# Mutating a nanobody against a colicin immunity domain

A surface that mixes opposite charges with nonpolar groups is an awkward one to bind, because a side chain that suits one neighbour may repel the next. The colicin immunity domain-containing protein from Hymenobacter posed this problem. Its largely helical site set aspartates among arginines, a lysine and several hydrophobic residues.

Target sequence: MNEANYRPIIEAYLGQQLSVDAYITAFMRQWKNDRDAQQPTSQQTTSDTLFARMMDRLFTSCDCYDENPEGPVGISESTLRDEVALFHPILWD

Starting nanobody (VHH): QVQLQESGGGLVQAGGSLRLSCAASGSTDSIYKMGWYRQAPGKQREFVAISLRKRKDYAGSVKGRFTISRDNAKNTVYLQMNSLEPEDTAVYYCNVGVGLTNYWGQGTQVTVSA

Here is the predicted structure of the unmutated complex.
């Protein structure tokens, strides 16, 4: 999992250069590519990095996004954007 | 901690069906993903299927033949495997994501004879 593949996507979204749908499409595509390229080697992944764990969390938020949140699972764009904005300085500042 | 119990593997002839189950117990309140990987002899472990909170995804080699489902009340994920082929022979591993941690089952053997 390479930070250089995620940082432009995250920064373009925070800089409003990507719509939420374009962000989700790009992020989820990159995450799935990394999933398919990485091979788990144990019953519990011991090579998980903080970066990888944070990308798993952002992927979950992409999955839960709902333009019109209904019921307990969906999240709004403002919630999704706030989480991405929170993670950016932890990762790169 | 989360404990995973897999079941449903076995021997089946080509064209047959099996249903795998994986039950999660322990600290399960924040489970966000449940899925399946497999490892054939001499190969790397590969992705098979994942069930997220809203979305599902499959490896290209199993699309249309395998169906993932989950029962959130029981914290259990299922893999319905239809039209099985000898190439599906592998140990199948349950994978569960909780918070920032991934958990893996011990694996269940699936053998598809010609």
């Amino acid at each position: 999992m390479n930070e250089a593949n995620y940082r432009p996507i995250i920064e373009a979204y925070l800089g409003q250069q990507l719509s939420v749908d374009a962000y989700i499409t790009a992020f989820m595509r990159q995450w799935k590519n990394d999933r398919d390229a990485q091979q788990p080697t144990s019953q519990q992944t011991t090579s998980d990095t903080l970066f990888a764990r944070m990308m798993d969390r952002l992927f979950t938020s992409c999955d839960c996004y709902d333009e019109n949140p209904e019921g307990p699972v969906g999240i709004s764009e403002s919630t999704l954007r706030d989480e991405v904005a929170l993670f950016h300085p932890i990762l790169w500042d | 901690q989360v404990q995973l119990q897999e079941s449903g593997g076995g021997l089946v002839q080509a064209g047959g069906s099996l249903r795998l189950s994986c039950a999660a117990s322990g600290s399960t309140d924040s489970i966000y993903k449940m899925g399946w990987y497999r490892q054939a002899p001499g190969k790397q472990r590969e992705f098979v299927a994942i069930s997220l909170r809203k979305r599902k995804d499959y490896a290209g080699s199993v699309k249309g033949r395998f169906t993932i489902s989950r029962d959130n009340a029981k914290n259990t994920v299922y893999l319905q495997m239809n039209s099985l082929e000898p190439e599906d022979t592998a140990v199948y591993y349950c994978n569960v994501g909780v918070g920032l941690t991934n958990y893996w089952g011990q694996g269940t053997q699936v053998t598809v004879s010609a």

Residues are numbered sequentially along each chain, not by an antibody scheme. All structures were modelled, and every verdict on binding came from a computed assessment of the interface, not a measurement.

Initially, the binder's CDR2 (Leu52 to Arg55) gathered around target Asp63, while its Asp57 paired with target Lys32 and Arg35. CDR1 touched target Thr60, and CDR3 reached target Arg53 and Asp56. Each variant was made from, and compared with, the best design so far, called the reference.

## The CDR loops along the helical face

The first variant, Tyr32Arg with Arg53Glu, was predicted to weaken binding. Binder Tyr32 had rested on target Thr60, and binder Arg53 had lain against target Cys64 and Val73, with a backbone hydrogen bond to Asp63. No reliable pose emerged. A glutamate near Asp63 may have been repelled, but the loss of the tyrosine could equally have been responsible.

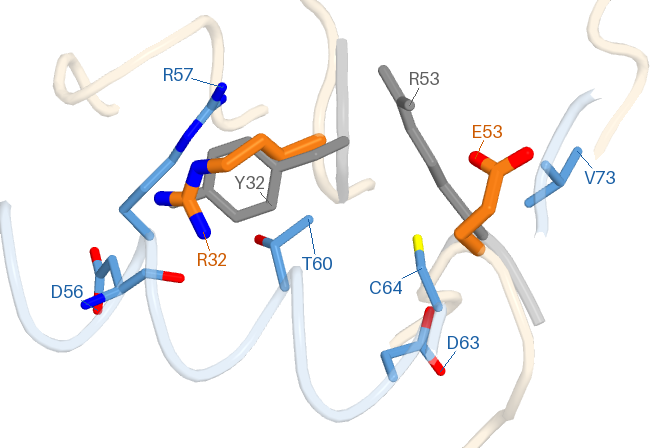
Arg53Glu and Tyr32Arg laid onto the earlier pose near target Thr60, Asp63 and Val73, with old side chains gray, new ones orange and target residues blue. Each close-up shows one of several predicted models, with close polar atoms joined by dashes; the text follows the consensus of the predictions, so the two can differ.

Asn102Asp, in CDR3, left predicted binding about the same. The asparagine had hydrogen-bonded to target Asp56. The aspartate formed a salt bridge with target Arg53 but also sat close to the like charge of Asp56, so attraction and repulsion probably cancelled. It was not retained.

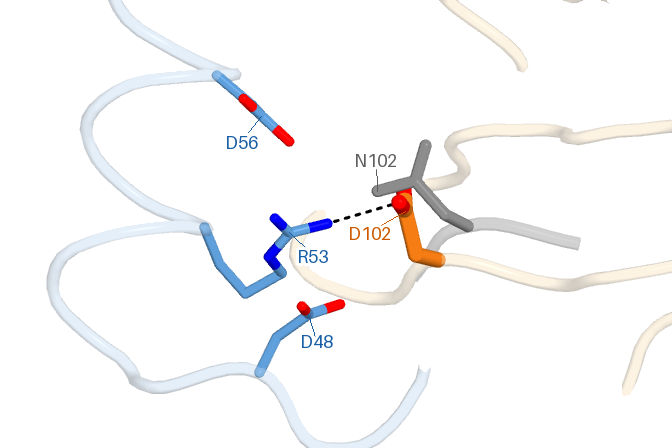
Asn102Asp with target Asp48, Arg53 and Asp56.

Combining Ser30Phe in CDR1 with Arg55Tyr in CDR2 was predicted to weaken binding. Ser30 had no steady contact, whereas Arg55 had packed against target Met28 and held Asp63 through a salt bridge and hydrogen bonds. The complex could not be placed with confidence. The lost charge pair was the likelier cause, though the mutations were not separated.

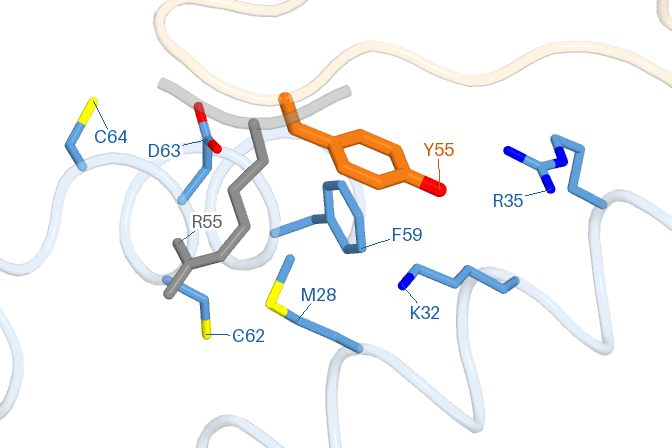
Arg55Tyr with target Met28, Phe59 and Asp63.

Lys33Phe, in CDR1, was predicted to strengthen binding and became the reference. The lysine had only grazed target Trp31 and Asp56, and the phenylalanine only grazed Thr60. Binder Tyr32 gained packing on target Arg57, while binder Gln44 lost its contact with target Gln39. These small shifts did not clearly explain the gain, although removing a charge with no firm partner may have lowered the cost of shedding water.

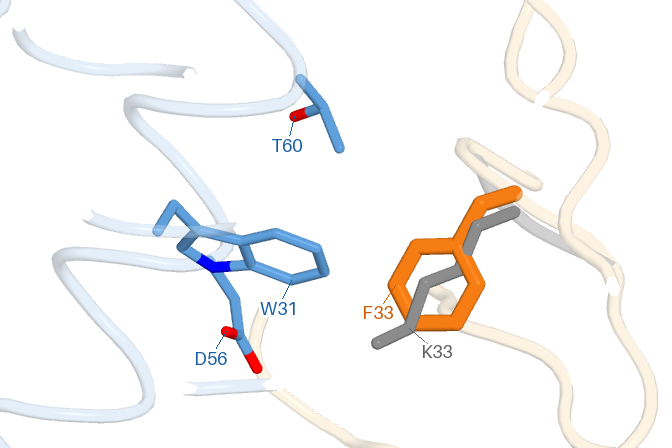
Lys33Phe with target Trp31, Asp56 and Thr60.

## CDR2 around target Asp63, and its CDR3 companions

With Lys54Phe and Arg55Phe together, predicted binding weakened sharply. Lys54 had packed on target Asp63, Cys64 and Val73, hydrogen-bonded to the Tyr65 backbone and formed a salt bridge with Asp66. The variant thus removed two positive charges facing an acidic patch, and it yielded no dependable pose.

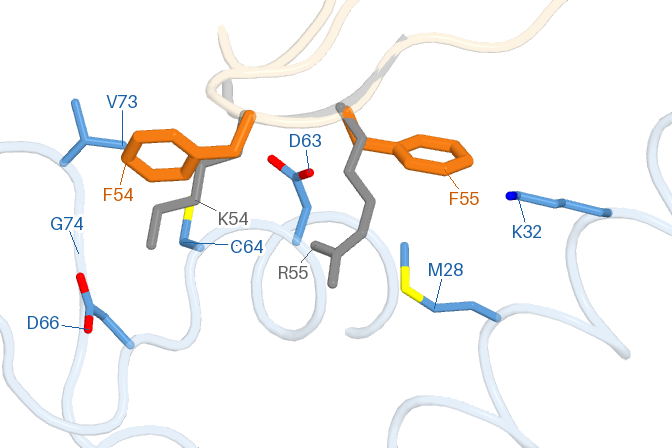
Lys54Phe and Arg55Phe laid onto the earlier pose near target Met28, Asp63, Asp66 and Val73.

Pairing Arg55Phe with Leu100Ala was also predicted to weaken binding greatly. Besides giving up the salt bridge to target Asp63, it shortened a CDR3 leucine that had lain across target Arg53, Met54 and Arg57. The pose was again uncertain, and blame could not be divided between the mutations.

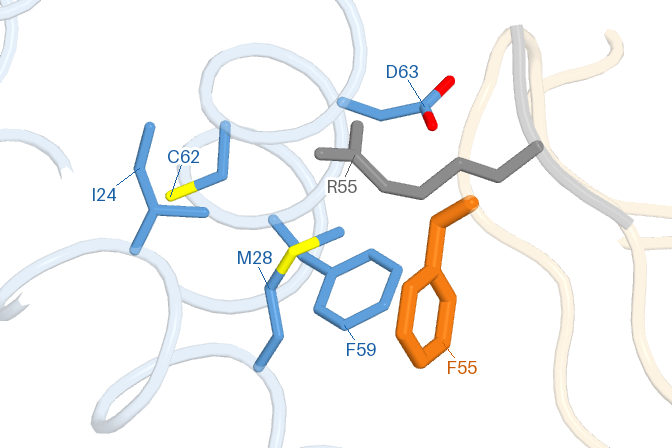
Arg55Phe with target Met28, Phe59 and Asp63.

Lys54Phe with Gly97Asn was predicted to strengthen binding, and both were carried forward. Phe54 gave up the lysine's links to target Tyr65 and Asp66 but kept the backbone hydrogen bond to Asp63 and the packing on Asp63, Cys64 and Val73. Asn97 brushed target Asp56 and Thr60, where glycine had made no steady contact. Binder Phe33 settled onto target Trp31 and Thr60, and binder Gln44 regained Gln39, while Leu100 left target Arg57. Neither mutation could be credited alone, but the Asp66 salt bridge appeared dispensable.

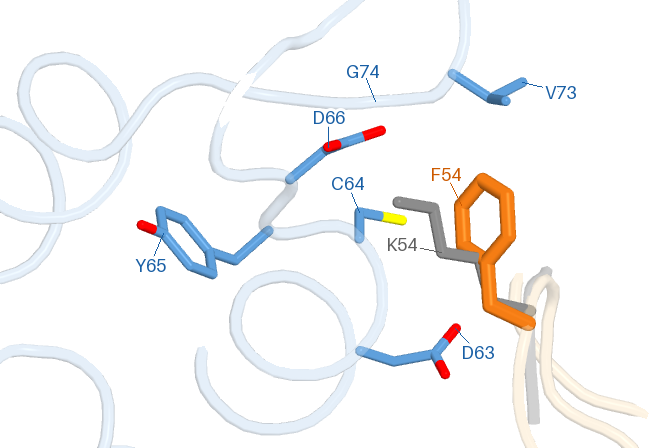
Lys54Phe with target Asp63, Cys64, Asp66 and Val73.

Arg55Phe by itself produced a large predicted weakening of binding, with no trustworthy pose. This isolated the arginine's importance. A phenyl ring could plausibly cover target Met28, but it could supply neither the charge nor the side-chain hydrogen bonds that suited Asp63.

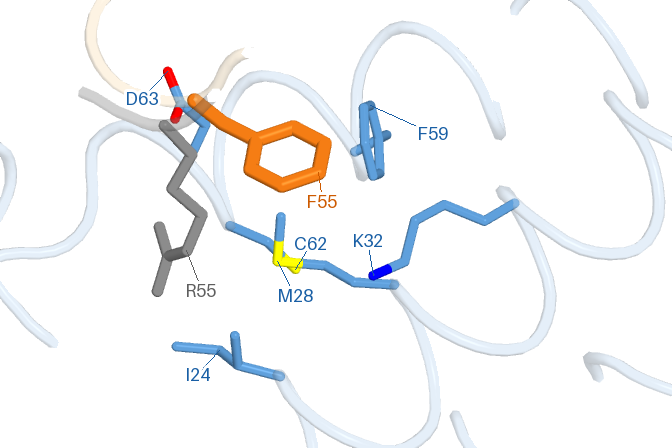
Arg55Phe with target Met28, Lys32, Phe59 and Asp63.

The variant carrying Arg53Tyr and Leu100Ala was predicted to strengthen binding and became the reference. Tyr53 kept the backbone hydrogen bond to target Asp63 and the packing on Val73, though not on Cys64. Ala100 still rested on target Arg53. Binder Phe33 exchanged target Thr60 for Asp56 and Phe59, and Asn97 replaced Asn102 as the hydrogen-bond partner of Asp56. Binder Arg55 lost its bond to the Asp63 backbone but kept the salt bridge. The gain may have reflected this resettling more than either new side chain.

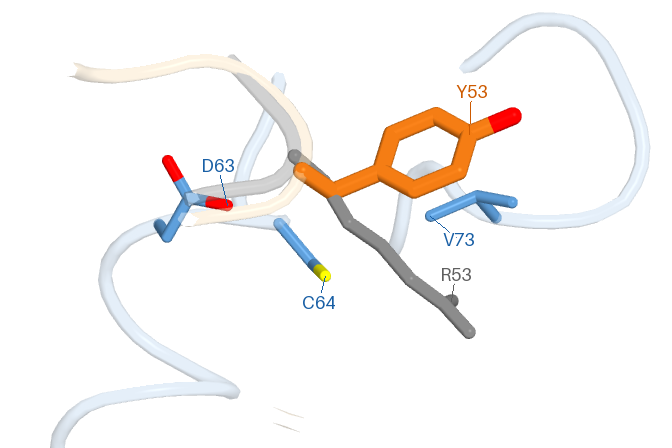
Arg53Tyr with target Asp63, Cys64 and Val73.

## Position 55 and the edges of the interface

On this reference, Arg55Phe was again predicted to weaken binding, though less severely. This time a pose was available: the ring packed on target Met28, Lys32 and Phe59, and the backbone hydrogen bond to Asp63 survived, but the salt bridge was gone. Binder Asp57 lost its packing on target Lys32, and framework Trp104 moved from target Gln44 to Ser42. The added nonpolar contact apparently could not repay the lost charge pair.

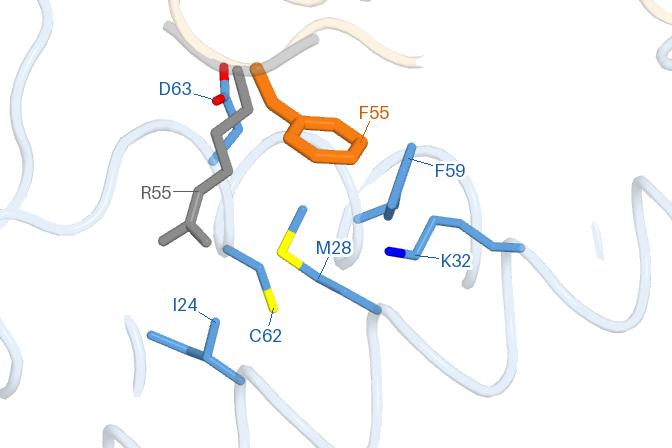
Arg55Phe with target Met28, Lys32, Phe59 and Asp63.

When Thr101Val accompanied Arg55Phe, predicted binding was likewise weaker. In CDR3, the threonine had only skimmed target Thr45, Thr46 and Arg53, whereas the valine packed on Thr46. Binder Tyr32 also gained contact with target Asp56, but Phe55 sat as before, leaving Asp63 without that salt bridge.

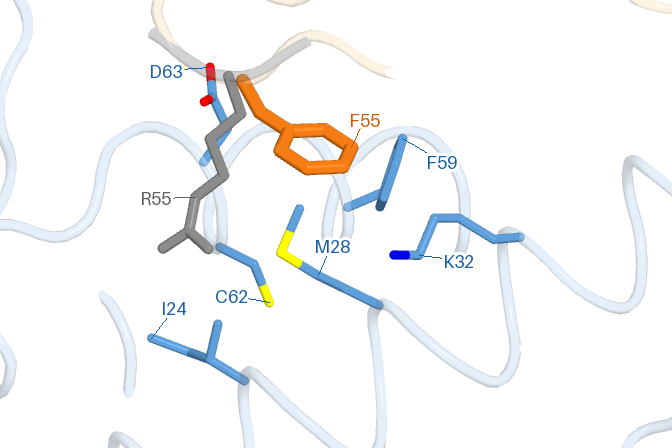
Arg55Phe with target Ile24, Met28, Phe59 and Asp63.

Thr28Ile with Arg55Phe was predicted to weaken binding as well. Neither threonine nor isoleucine at this CDR1 position made steady contact with the target. Phe55 again traded the Asp63 salt bridge for packing, which probably accounted for the result.

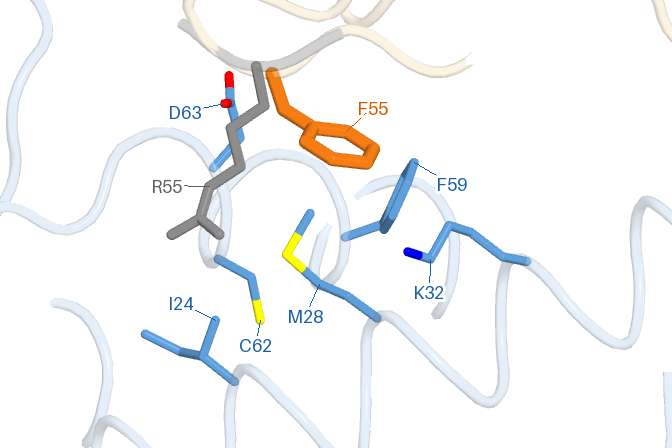
Arg55Phe with target Met28, Lys32, Cys62 and Asp63.

Thr101Val alone made no appreciable difference to predicted binding and was not kept. The valine found no steady contact, consistent with a peripheral position. Binder Trp104 lost its packing and backbone hydrogen bond with target Gln44, suggesting that their loss had mattered little in the Phe55 variants.

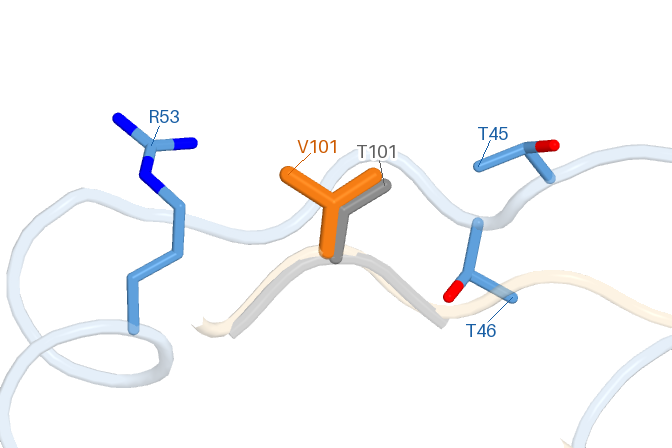
Thr101Val with target Thr45, Thr46 and Arg53.

Predicted binding was also essentially unchanged by Phe54Lys with Thr101Val, so the reference stood. The restored lysine gave up packing on target Cys64 and Val73 but hydrogen-bonded to the backbones of Asp63 and Tyr65, and Val101 touched target Thr46. Since the valine alone had been neutral, position 54 seemed to accept either polar bonding or aromatic packing.

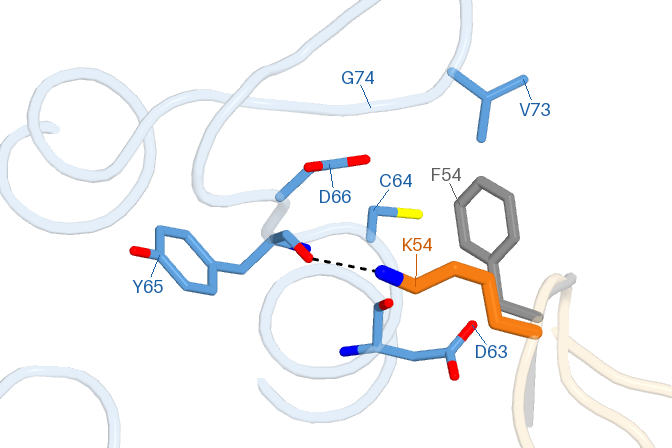
Phe54Lys with target Asp63, Cys64, Tyr65 and Val73.

Arg55Phe combined with Gly99Asp was predicted to weaken binding. The CDR3 glycine had scarcely reached target Arg53, and the aspartate formed a backbone hydrogen bond to it but no salt bridge. Phe55 packed as before, and the new bond apparently did not offset the missing charge pair with target Asp63.

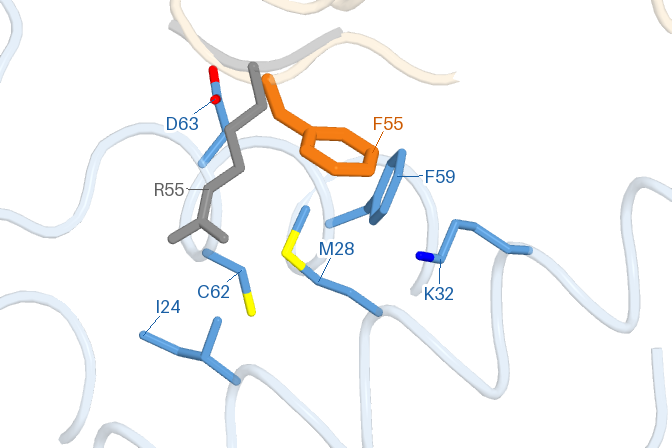
Arg55Phe with target Met28, Lys32, Phe59 and Asp63.

## Side chains facing target Phe59

Leu52Gly, in CDR2, was predicted to weaken binding. The leucine had packed on target Phe59 and Asp63, whereas glycine made only faint contact with Asp63. Although binder Phe54 gained contact with target Gly74, Arg55 lost its salt bridge. The leucine may therefore have both covered a hydrophobic surface and held the loop in position for that charge pair.

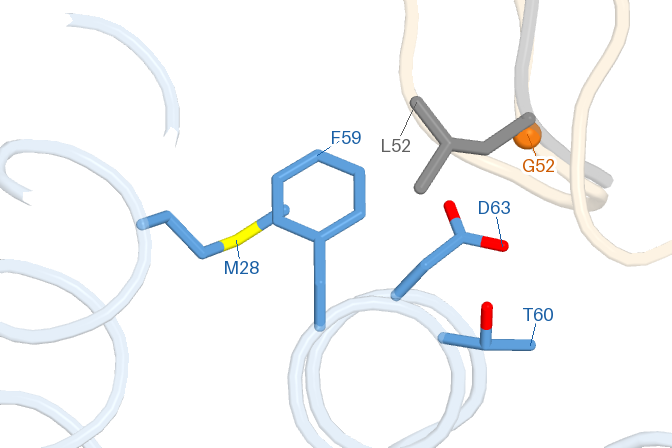
Leu52Gly with target Met28, Phe59, Thr60 and Asp63.

For Phe33Leu, the prediction was a severe weakening of binding. The phenylalanine had lain against target Trp31, Asp56 and Phe59, and with leucine no credible pose was found. A flat ring probably fitted these aromatic neighbours better than a branched chain. Yet the starting design had adopted a pose with lysine here, so the dependence may have arisen as the interface resettled.

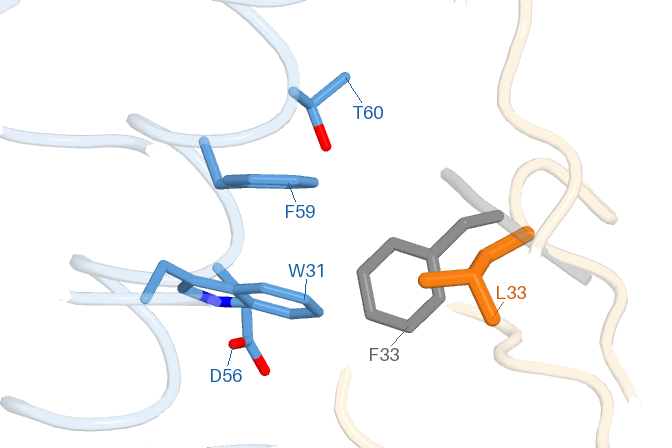
Phe33Leu with target Trp31, Asp56, Phe59 and Thr60.

## What the target asks of a binder

The best design carried Lys33Phe, Arg53Tyr, Lys54Phe, Gly97Asn and Leu100Ala. Its interface was modelled with confidence, and it was predicted to bind far more strongly than the starting nanobody.

Final sequence: QVQLQESGGGLVQAGGSLRLSCAASGSTDSIYFMGWYRQAPGKQREFVAISLYFRKDYAGSVKGRFTISRDNAKNTVYLQMNSLEPEDTAVYYCNVNVGATNYWGQGTQVTVSA

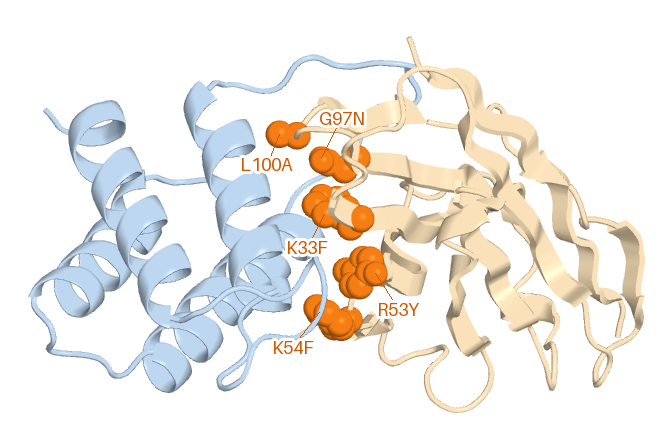
The final complex, with the target pale blue, the binder pale orange and side chains that differ from the start as orange spheres.

The predictions favored an interface built on three binder positions: arginine at 55 to pair with target Asp63, leucine at 52 to cover Phe59, and phenylalanine at 33 against Trp31 and Phe59. Binder positions 53 and 54 hydrogen-bonded to Asp63 through the backbone and tolerated basic or aromatic side chains. Asn97 offered target Asp56 a neutral partner and alanine sufficed at 100, though neither was tested alone. Binder Asp57 paired with target Arg35 but was never varied.

The predictions disfavored an aromatic ring at 55, even one that packed well, along with glycine at 52 and leucine at 33. An acid at 102 or a valine at 101 brought no predicted benefit. Overall, they favored keeping the charge pair at target Asp63 and placing well-fitted nonpolar side chains on the aromatic surface beside it.